Designing a nanobody against an ArsR-type helix-turn-helix protein

A proline, set in a helix beside an exposed leucine, marks this site on an HTH arsR-type domain-containing protein from Alphaproteobacteria. Acidic residues lie to one side, and a basic hairpin to the other.

The target: MANYSASDSATLDRAFHALGDATRRGVIAQLSLGEASIAELAEPYDMALPSFLQHVRVLEKAGLVSSRKEGRVRHCRLEAARLAELKSWITQYQQAWAARLDRLDTFLNATDPKKDT

The starting nanobody: QVQLVESGGGLVQAGGSLRLSCAASGRTEDIFTMGWFRQAQGKEREFVATIKLRKGKPYYTNSVKGRFTISRDDATNTVYLQMNSLKPEDTAIYYCAAYSDEEGDDDDWDDYFNYWGQGTQVTVSS

Modelled complex:
């Protein structure tokens, strides 16, 4: 059972959906290095700006990206807290699996003593 | 601010051609993209063609690809939309639009772009 304390099911769905796209992961990667304007984020992508803006909107609705004005320019920033929530969800299952492997190792050592000659 | 002035709309028979012009003035040095959107009666505004100004790269929505050509004149900050082989379904108000990272007068993200012309009617009769 996932004990995910930070969000409801819809929020988790939006966040994982948002990361299921290479363009959106590329935006996340760029914002991990610092804030950027829309034009800066769009520059490496060969697509119409309206199409790129839809990717940003998906990231904003997922809570992974936010924007603010700095002077007259709007800057996007990464919302690392949302990523931490996703990491927590993933980590709980990795830890459960690691614990299962430790119990298996203990069992094998206890039930399969070195009988070979 | 950026001001956009369109011209070139009108009435044309199916199969005909029109050329729209959009001149930008004001603080134009930060414009990243210019282009055209259209809104048919009872429908949402849709992207038609845009051009990224740095490299001059054009993009088109699928329904106009091969029939419409967007181009620009850097000396006059003017963008053109050549519309050939027009169909009745191309009937709409056509808006020139521009995007800049600088805040414009319009804060509605639903329209994608922050500077808009007044629109020009294009009517294609069958």
């Amino acid at each position: 059972m996932a004990n995910y304390s930070a969000s409801d099911s819809a929020t988790l769905d939006r966040a994982f959906h948002a990361l299921g796209d290479a363009t959106r992961r590329g935006v996340i990667a760029q914002l991990s290095l610092g804030e950027a304007s829309i034009a800066e984020l769009a520059e490496p992508y060969d697509m119409a700006l309206p199409s790129f803006l839809q990717h940003v909107r998906v990231l904003e609705k997922a809570g992974l990206v936010s924007s603010r004005k700095e002077g007259r320019v709007r800057h996007c920033r990464l919302e690392a807290a949302r990523l931490a929530e996703l990491k927590s969800w993933i980590t709980q299952y990795q830890q459960a699996w690691a614990a299962r492997l430790d119990r298996l190792d203990t069992f094998l050592n206890a039930t399969d003593p070195k009988k070979d000659t | 601010q950026v001001q956009l002035v369109e011209s070139g709309g009108g009435l044309v028979q199916a199969g005909g051609s029109l050329r729209l012009s959009c001149a930008a003035s004001g603080r134009t040095e930060d414009i990243f993209t210019m282009g055209w959107f259209r809104q048919a009666q009872g429908k949402e505004r849709e992207f038609v063609a845009t051009i990224k100004l740095r490299k001059g790269k054009p993009y088109y929505t699928n329904s106009v690809k091969g029939r419409f050509t967007i181009s620009r004149d850097d000396a006059t900050n003017t963008v053109y939309l050549q519309m050939n082989s027009l169909k009745p379904e191309d009937t709409a108000i056509y808006y020139c639009a521009a995007y800049s990272d600088e805040e414009g007068d319009d804060d509605d993200w639903d329209d994608y772009f922050n500077y808009w012309g007044q629109g020009t009617q294009v009517t294609v009769s069958s």

Every structure and binding effect described here is predicted by computation, not measured. Numbering runs sequentially along each chain, without an antibody scheme. Each candidate is built on and compared with the reference, the best design so far.

1. Q: What does Asp110Tyr/Tyr112Phe do in the binder's CDR3? A: It is predicted to weaken binding. Asp110 forms a salt bridge with target Arg57, whereas tyrosine rests against Arg57 and Glu60 and hydrogen-bonds to the latter. Tyr112 lies against target Leu53, but phenylalanine finds no lasting partner. Either loss could be responsible, and the reference stands.

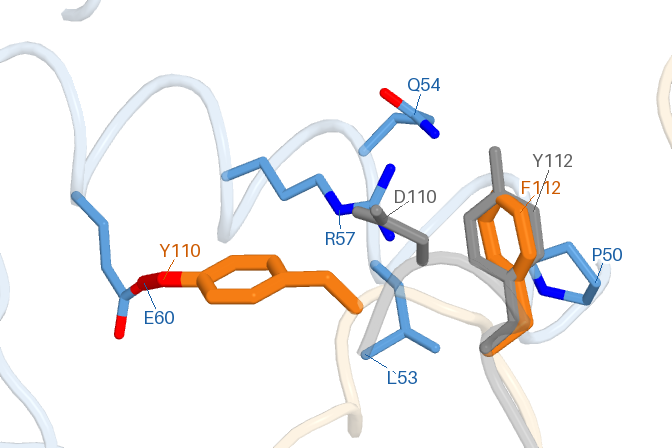
Asp110Tyr/Tyr112Phe near target Leu53, Arg57 and Glu60, with the old binder overlaid on the new pose, old side chains gray, new ones orange and target residues blue. Here and below, any dashes link polar atoms that lie close in one sampled model; the text goes by what most predictions agree on, which may be fewer bonds.

2. Q: How does Glu102Tyr/Glu103Tyr, also in CDR3, fare? A: The pair is predicted to strengthen binding and becomes the reference. Glu102 only grazes target Arg72 and Val73, while tyrosine settles against both. Position 103 keeps its backbone hydrogen bond with Arg72 and trades a salt bridge to Lys69 for contact with Arg74, which binder Tyr112 now also reaches. Asp110 loses its salt bridge too. Rings covering the hairpin's long side chains may be worth more than exposed charge pairs.

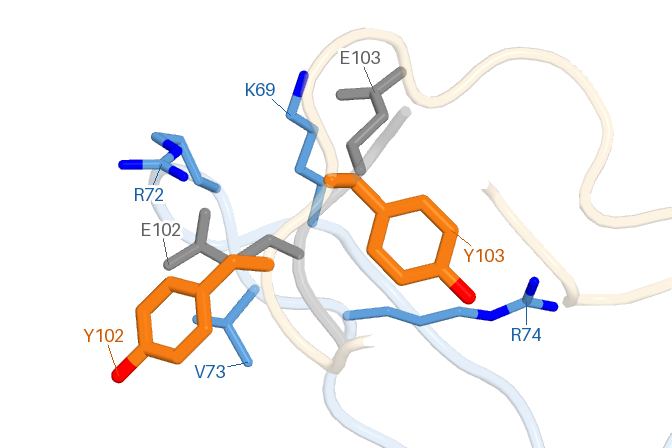
Glu102Tyr/Glu103Tyr with target Lys69, Arg72, Val73 and Arg74.

3. Q: What about Thr33Val in CDR1? A: Predicted binding is essentially unchanged, so threonine stays. The similarly shaped valine touches target Leu49 just as threonine does, suggesting that the hydroxyl adds little. A new hydrogen bond from binder Gly104's backbone to target Lys69 brings no evident gain.

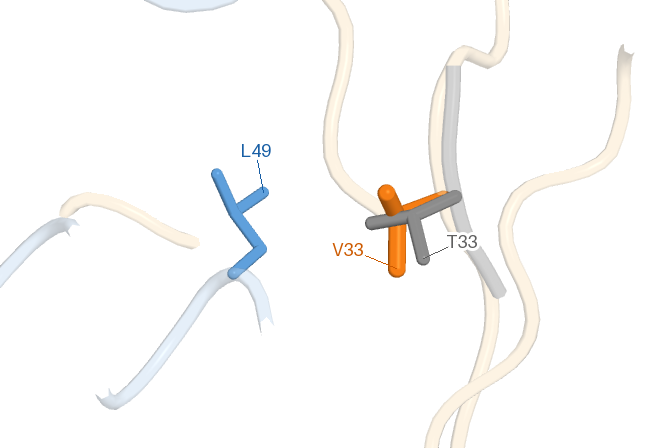
Thr33Val beside target Leu49.

4. Q: What follows from Tyr59Ala/Phe113Tyr, in CDR2 and CDR3? A: Binding is predicted to weaken sharply, and neither is kept. No reliable complex emerges, so only the old contacts offer clues. Tyr59 hydrogen-bonds to target Asp46 and covers the loop from Asp46 to Ala48, which alanine is too short to do. Phe113 sits on target Leu49, Pro50 and Leu53, a nonpolar patch that may dislike a hydroxyl. The two effects cannot be separated.

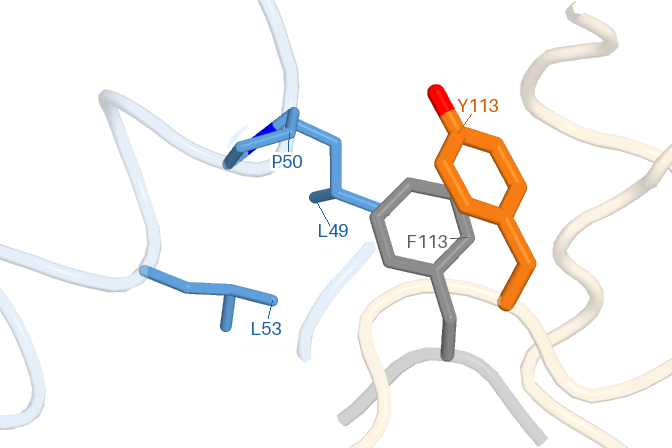
Phe113Tyr with target Leu49, Pro50 and Leu53.

5. Q: What happens with Tyr102His/Tyr103Trp in CDR3? A: The prediction hardly moves, and the tyrosines remain. Histidine holds target Val73 but releases Arg72; tryptophan keeps the backbone bond to Arg72 but leaves Arg74. Binder Tyr112 loses target Glu60 and Arg74, while Gly104 gains its bond to Lys69. These positions appear to accept different rings.

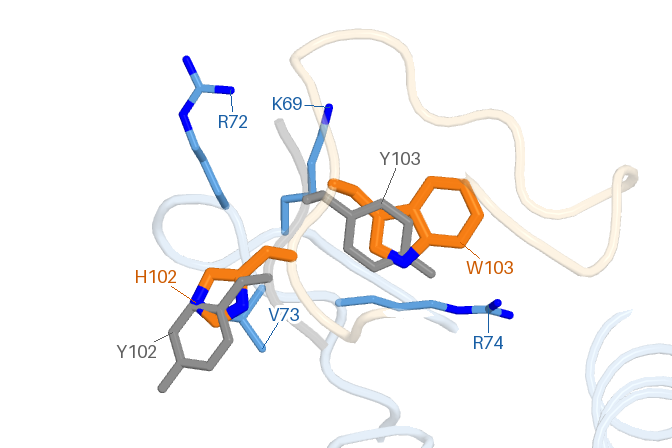
Tyr102His/Tyr103Trp with target Lys69, Arg72, Val73 and Arg74.

6. Q: How does Tyr59Met/Asp110Ser, spanning CDR2 and CDR3, compare? A: It is predicted to weaken binding greatly and is dropped. Methionine still covers target Asp46 to Ala48 but lacks tyrosine's hydrogen bond to Asp46, and binder Lys52 loses its bond to the Met47 backbone. Position 110 gives up a backbone bond to target Arg57. The acidic loop may need polar partners as well as cover, though serine could share the blame.

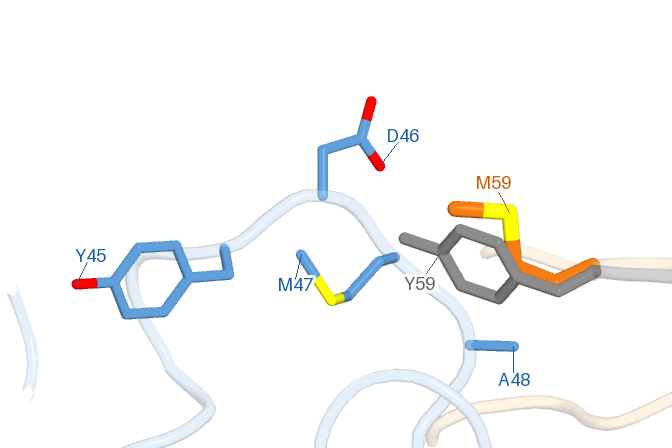
Tyr59Met against target Tyr45, Asp46, Met47 and Ala48.

7. Q: And Lys57Arg/Asp101Phe, in CDR2 and CDR3? A: A large loss of binding is predicted, leaving the reference in place. The new pose is too uncertain to read. Lys57 pairs with target Asp46, as arginine could in principle. Asp101 hydrogen-bonds to target Ser37 and the backbone of Ile38 and Ala39, where a helix begins. Phenylalanine cannot make these bonds and is the likelier cause, although this pair does not isolate it.

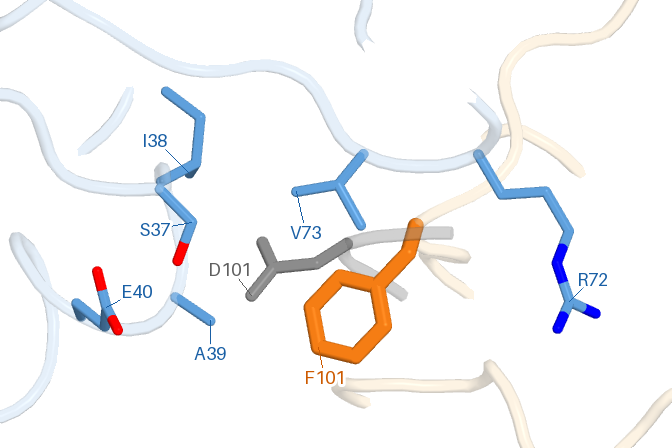
Asp101Phe with target Ser37, Ile38 and Ala39.

8. Q: What is the effect of Phe32Leu/Trp109Gly, in CDR1 and CDR3? A: These substitutions are predicted to weaken binding severely and are discarded. Phe32 spans target Ala39, Ala42 and Leu49, whereas leucine just brushes Ala39. Glycine replaces tryptophan's packing on target Arg74 with a backbone hydrogen bond, and binder Asp101 slips off Ala39. Lost nonpolar cover, perhaps with a looser CDR3, could explain the result.

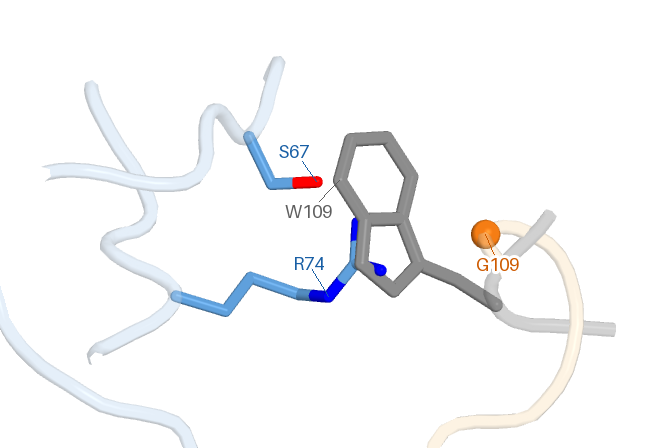
Trp109Gly near target Ser67 and Arg74.

9. Q: What does Thr33Glu do in CDR1? A: It is predicted to strengthen binding, giving a new reference. Glutamate keeps threonine's contact with target Leu49 and adds a hydrogen bond to its backbone, something valine cannot offer. That bond probably outweighs binder Lys52 losing the Tyr45 backbone and Tyr112 losing Glu60 and Arg74. The Gly104 bond to Lys69 appears again, but it also accompanied neutral candidates.

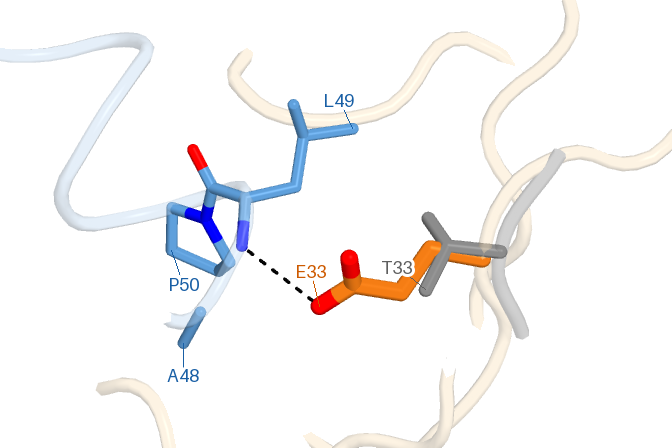
Thr33Glu with target Ala48, Leu49 and Pro50.

10. Q: Where does Tyr112Glu in CDR3 lead? A: Computed binding stays about level, and tyrosine is retained. Tyr112 lies on target Leu53 and hydrogen-bonds to Gln54, while glutamate merely skims Pro50 and Leu53. Binder Arg27 is no longer near the like-charged target Arg72, which might compensate, or position 112 may simply contribute little.

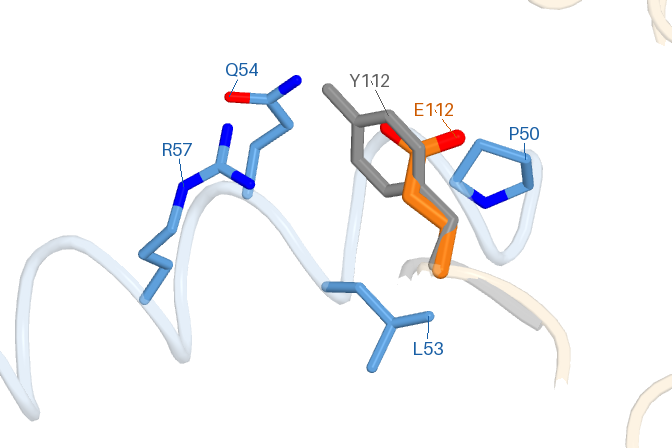
Tyr112Glu near target Pro50, Leu53 and Gln54.

11. Q: How does Asp101Gly in CDR3 turn out? A: Binding is predicted to weaken drastically, so aspartate stays. No trustworthy pose is found. Glycine removes the carboxylate that bonds to target Ser37 and the Ile38 and Ala39 backbone. As the only substitution, it suggests that Asp101 anchors the loop by capping the helix's free amide groups.

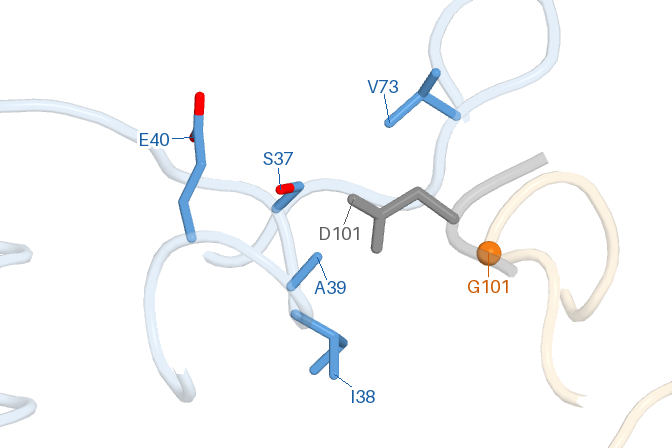
Asp101Gly with target Ser37, Ile38 and Ala39.

12. Q: What comes of Arg54Lys/Tyr112Trp, in CDR2 and CDR3? A: There is no appreciable change in predicted binding, and neither is adopted. Lysine fails to keep arginine's salt bridge with target Glu43. Tryptophan exchanges the Gln54 hydrogen bond for contact with Pro50 while staying on Leu53, and binder Arg27 again parts from target Arg72. The effects may be small or may cancel.

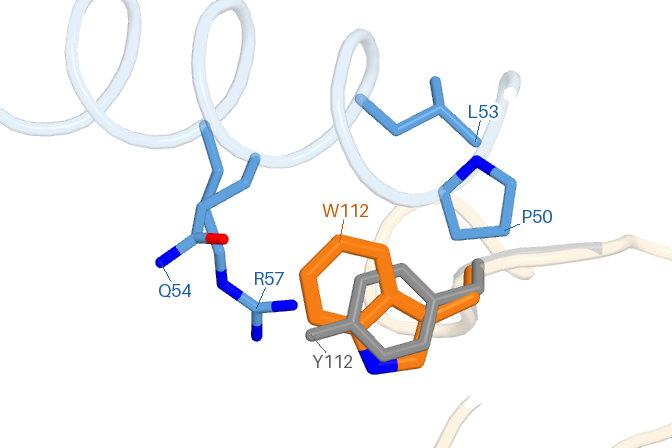
Tyr112Trp with target Pro50, Leu53 and Gln54.

13. Q: What about Asp108Ile/Trp109Thr in CDR3? A: Together they are predicted to strengthen binding and become the reference. Asp108 has no stable partner, but isoleucine nestles against target Ser67, Arg68, Lys69 and Arg74, taking over from Trp109 as threonine disengages. Binder Asp101 and Tyr103 gain hydrogen bonds to Arg74, Asp101 shifts its packing from Ala39 to Ile38, Tyr102 leaves Val73, and Arg27 avoids Arg72. The loop seems to fit the hairpin better, though neither substitution can be credited alone.

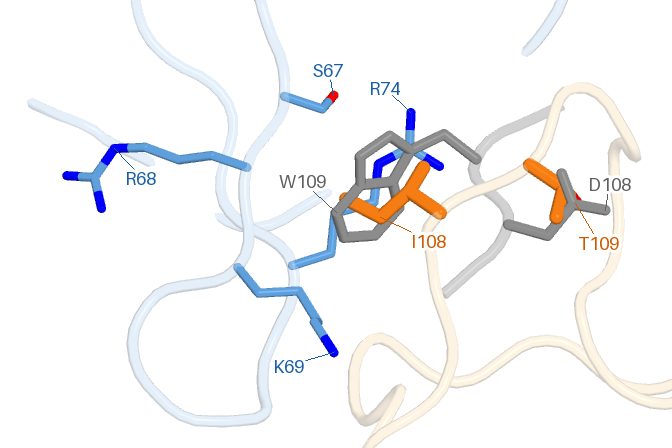
Asp108Ile/Trp109Thr with target Ser67, Arg68, Lys69 and Arg74.

14. Q: What does Tyr99Phe do in CDR3? A: Removing the hydroxyl is predicted to weaken binding, so tyrosine is kept. Both rings touch target Ile38 and Leu49, and binder Asp101 merely shifts from Ile38 back to Ala39. The contacts do not clearly explain the loss.

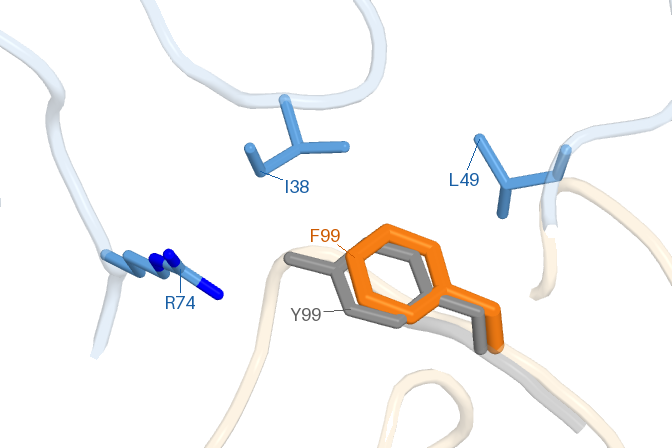
Tyr99Phe with target Ile38, Leu49 and Arg74.

15. Q: How does Asp101Asn in CDR3 fare? A: It is predicted to weaken binding greatly, and the reference holds. Despite its similar size, asparagine loses the hydrogen bonds to target Ser37, Ile38, Ala39 and Arg74. Binder Phe32 also leaves Ala42, and Tyr103 and Gly104 lose bonds to Arg74 and Arg72. Alongside the glycine and phenylalanine results, this suggests that the helix's partially positive end needs a negative charge.

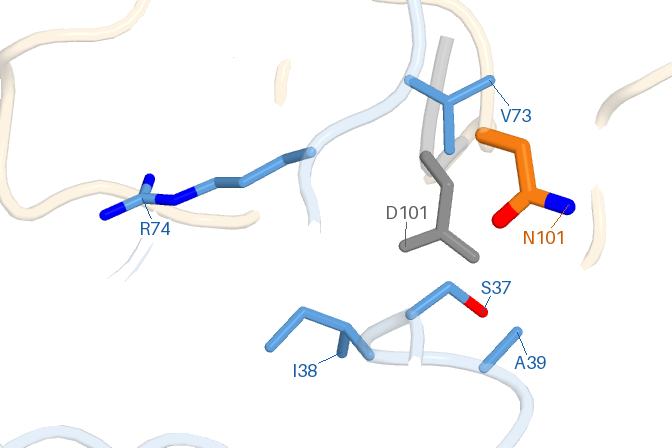
Asp101Asn with target Ser37, Ile38, Ala39 and Arg74.

The best design overall is candidate 13, carrying Thr33Glu/Glu102Tyr/Glu103Tyr/Asp108Ile/Trp109Thr. It is predicted to bind far more strongly than the start, with a confidently modelled interface.

Its sequence: QVQLVESGGGLVQAGGSLRLSCAASGRTEDIFEMGWFRQAQGKEREFVATIKLRKGKPYYTNSVKGRFTISRDDATNTVYLQMNSLKPEDTAIYYCAAYSDYYGDDDITDDYFNYWGQGTQVTVSS

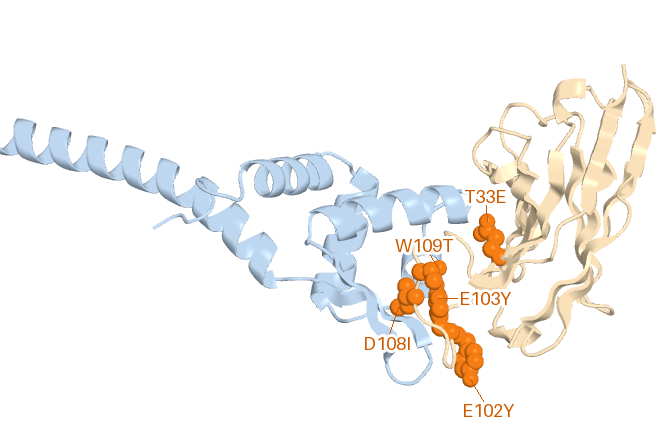
The final complex, with the target pale blue, the binder pale orange and side chains that differ from the start as orange spheres.

The predictions favor carboxylates facing the target's backbone: binder Asp101 at Ile38 and Ala39, and Glu33 at Leu49. The nonpolar patch around target Leu49 and Pro50 is covered by binder Phe32, Tyr99 and Phe113, with framework Phe37 and Phe47. Target Asp46 takes the binder's Tyr59 hydroxyl and Lys57 charge. On the basic hairpin, the predictions favor rings at binder positions 102 and 103, and isoleucine at 108 with threonine at 109, over the original acids and tryptophan. Position 112 is comparatively tolerant. They argue against replacing Asp101 or removing Tyr99's hydroxyl and, less certainly because those substitutions come in pairs, against shrinking Phe32 or replacing Tyr59.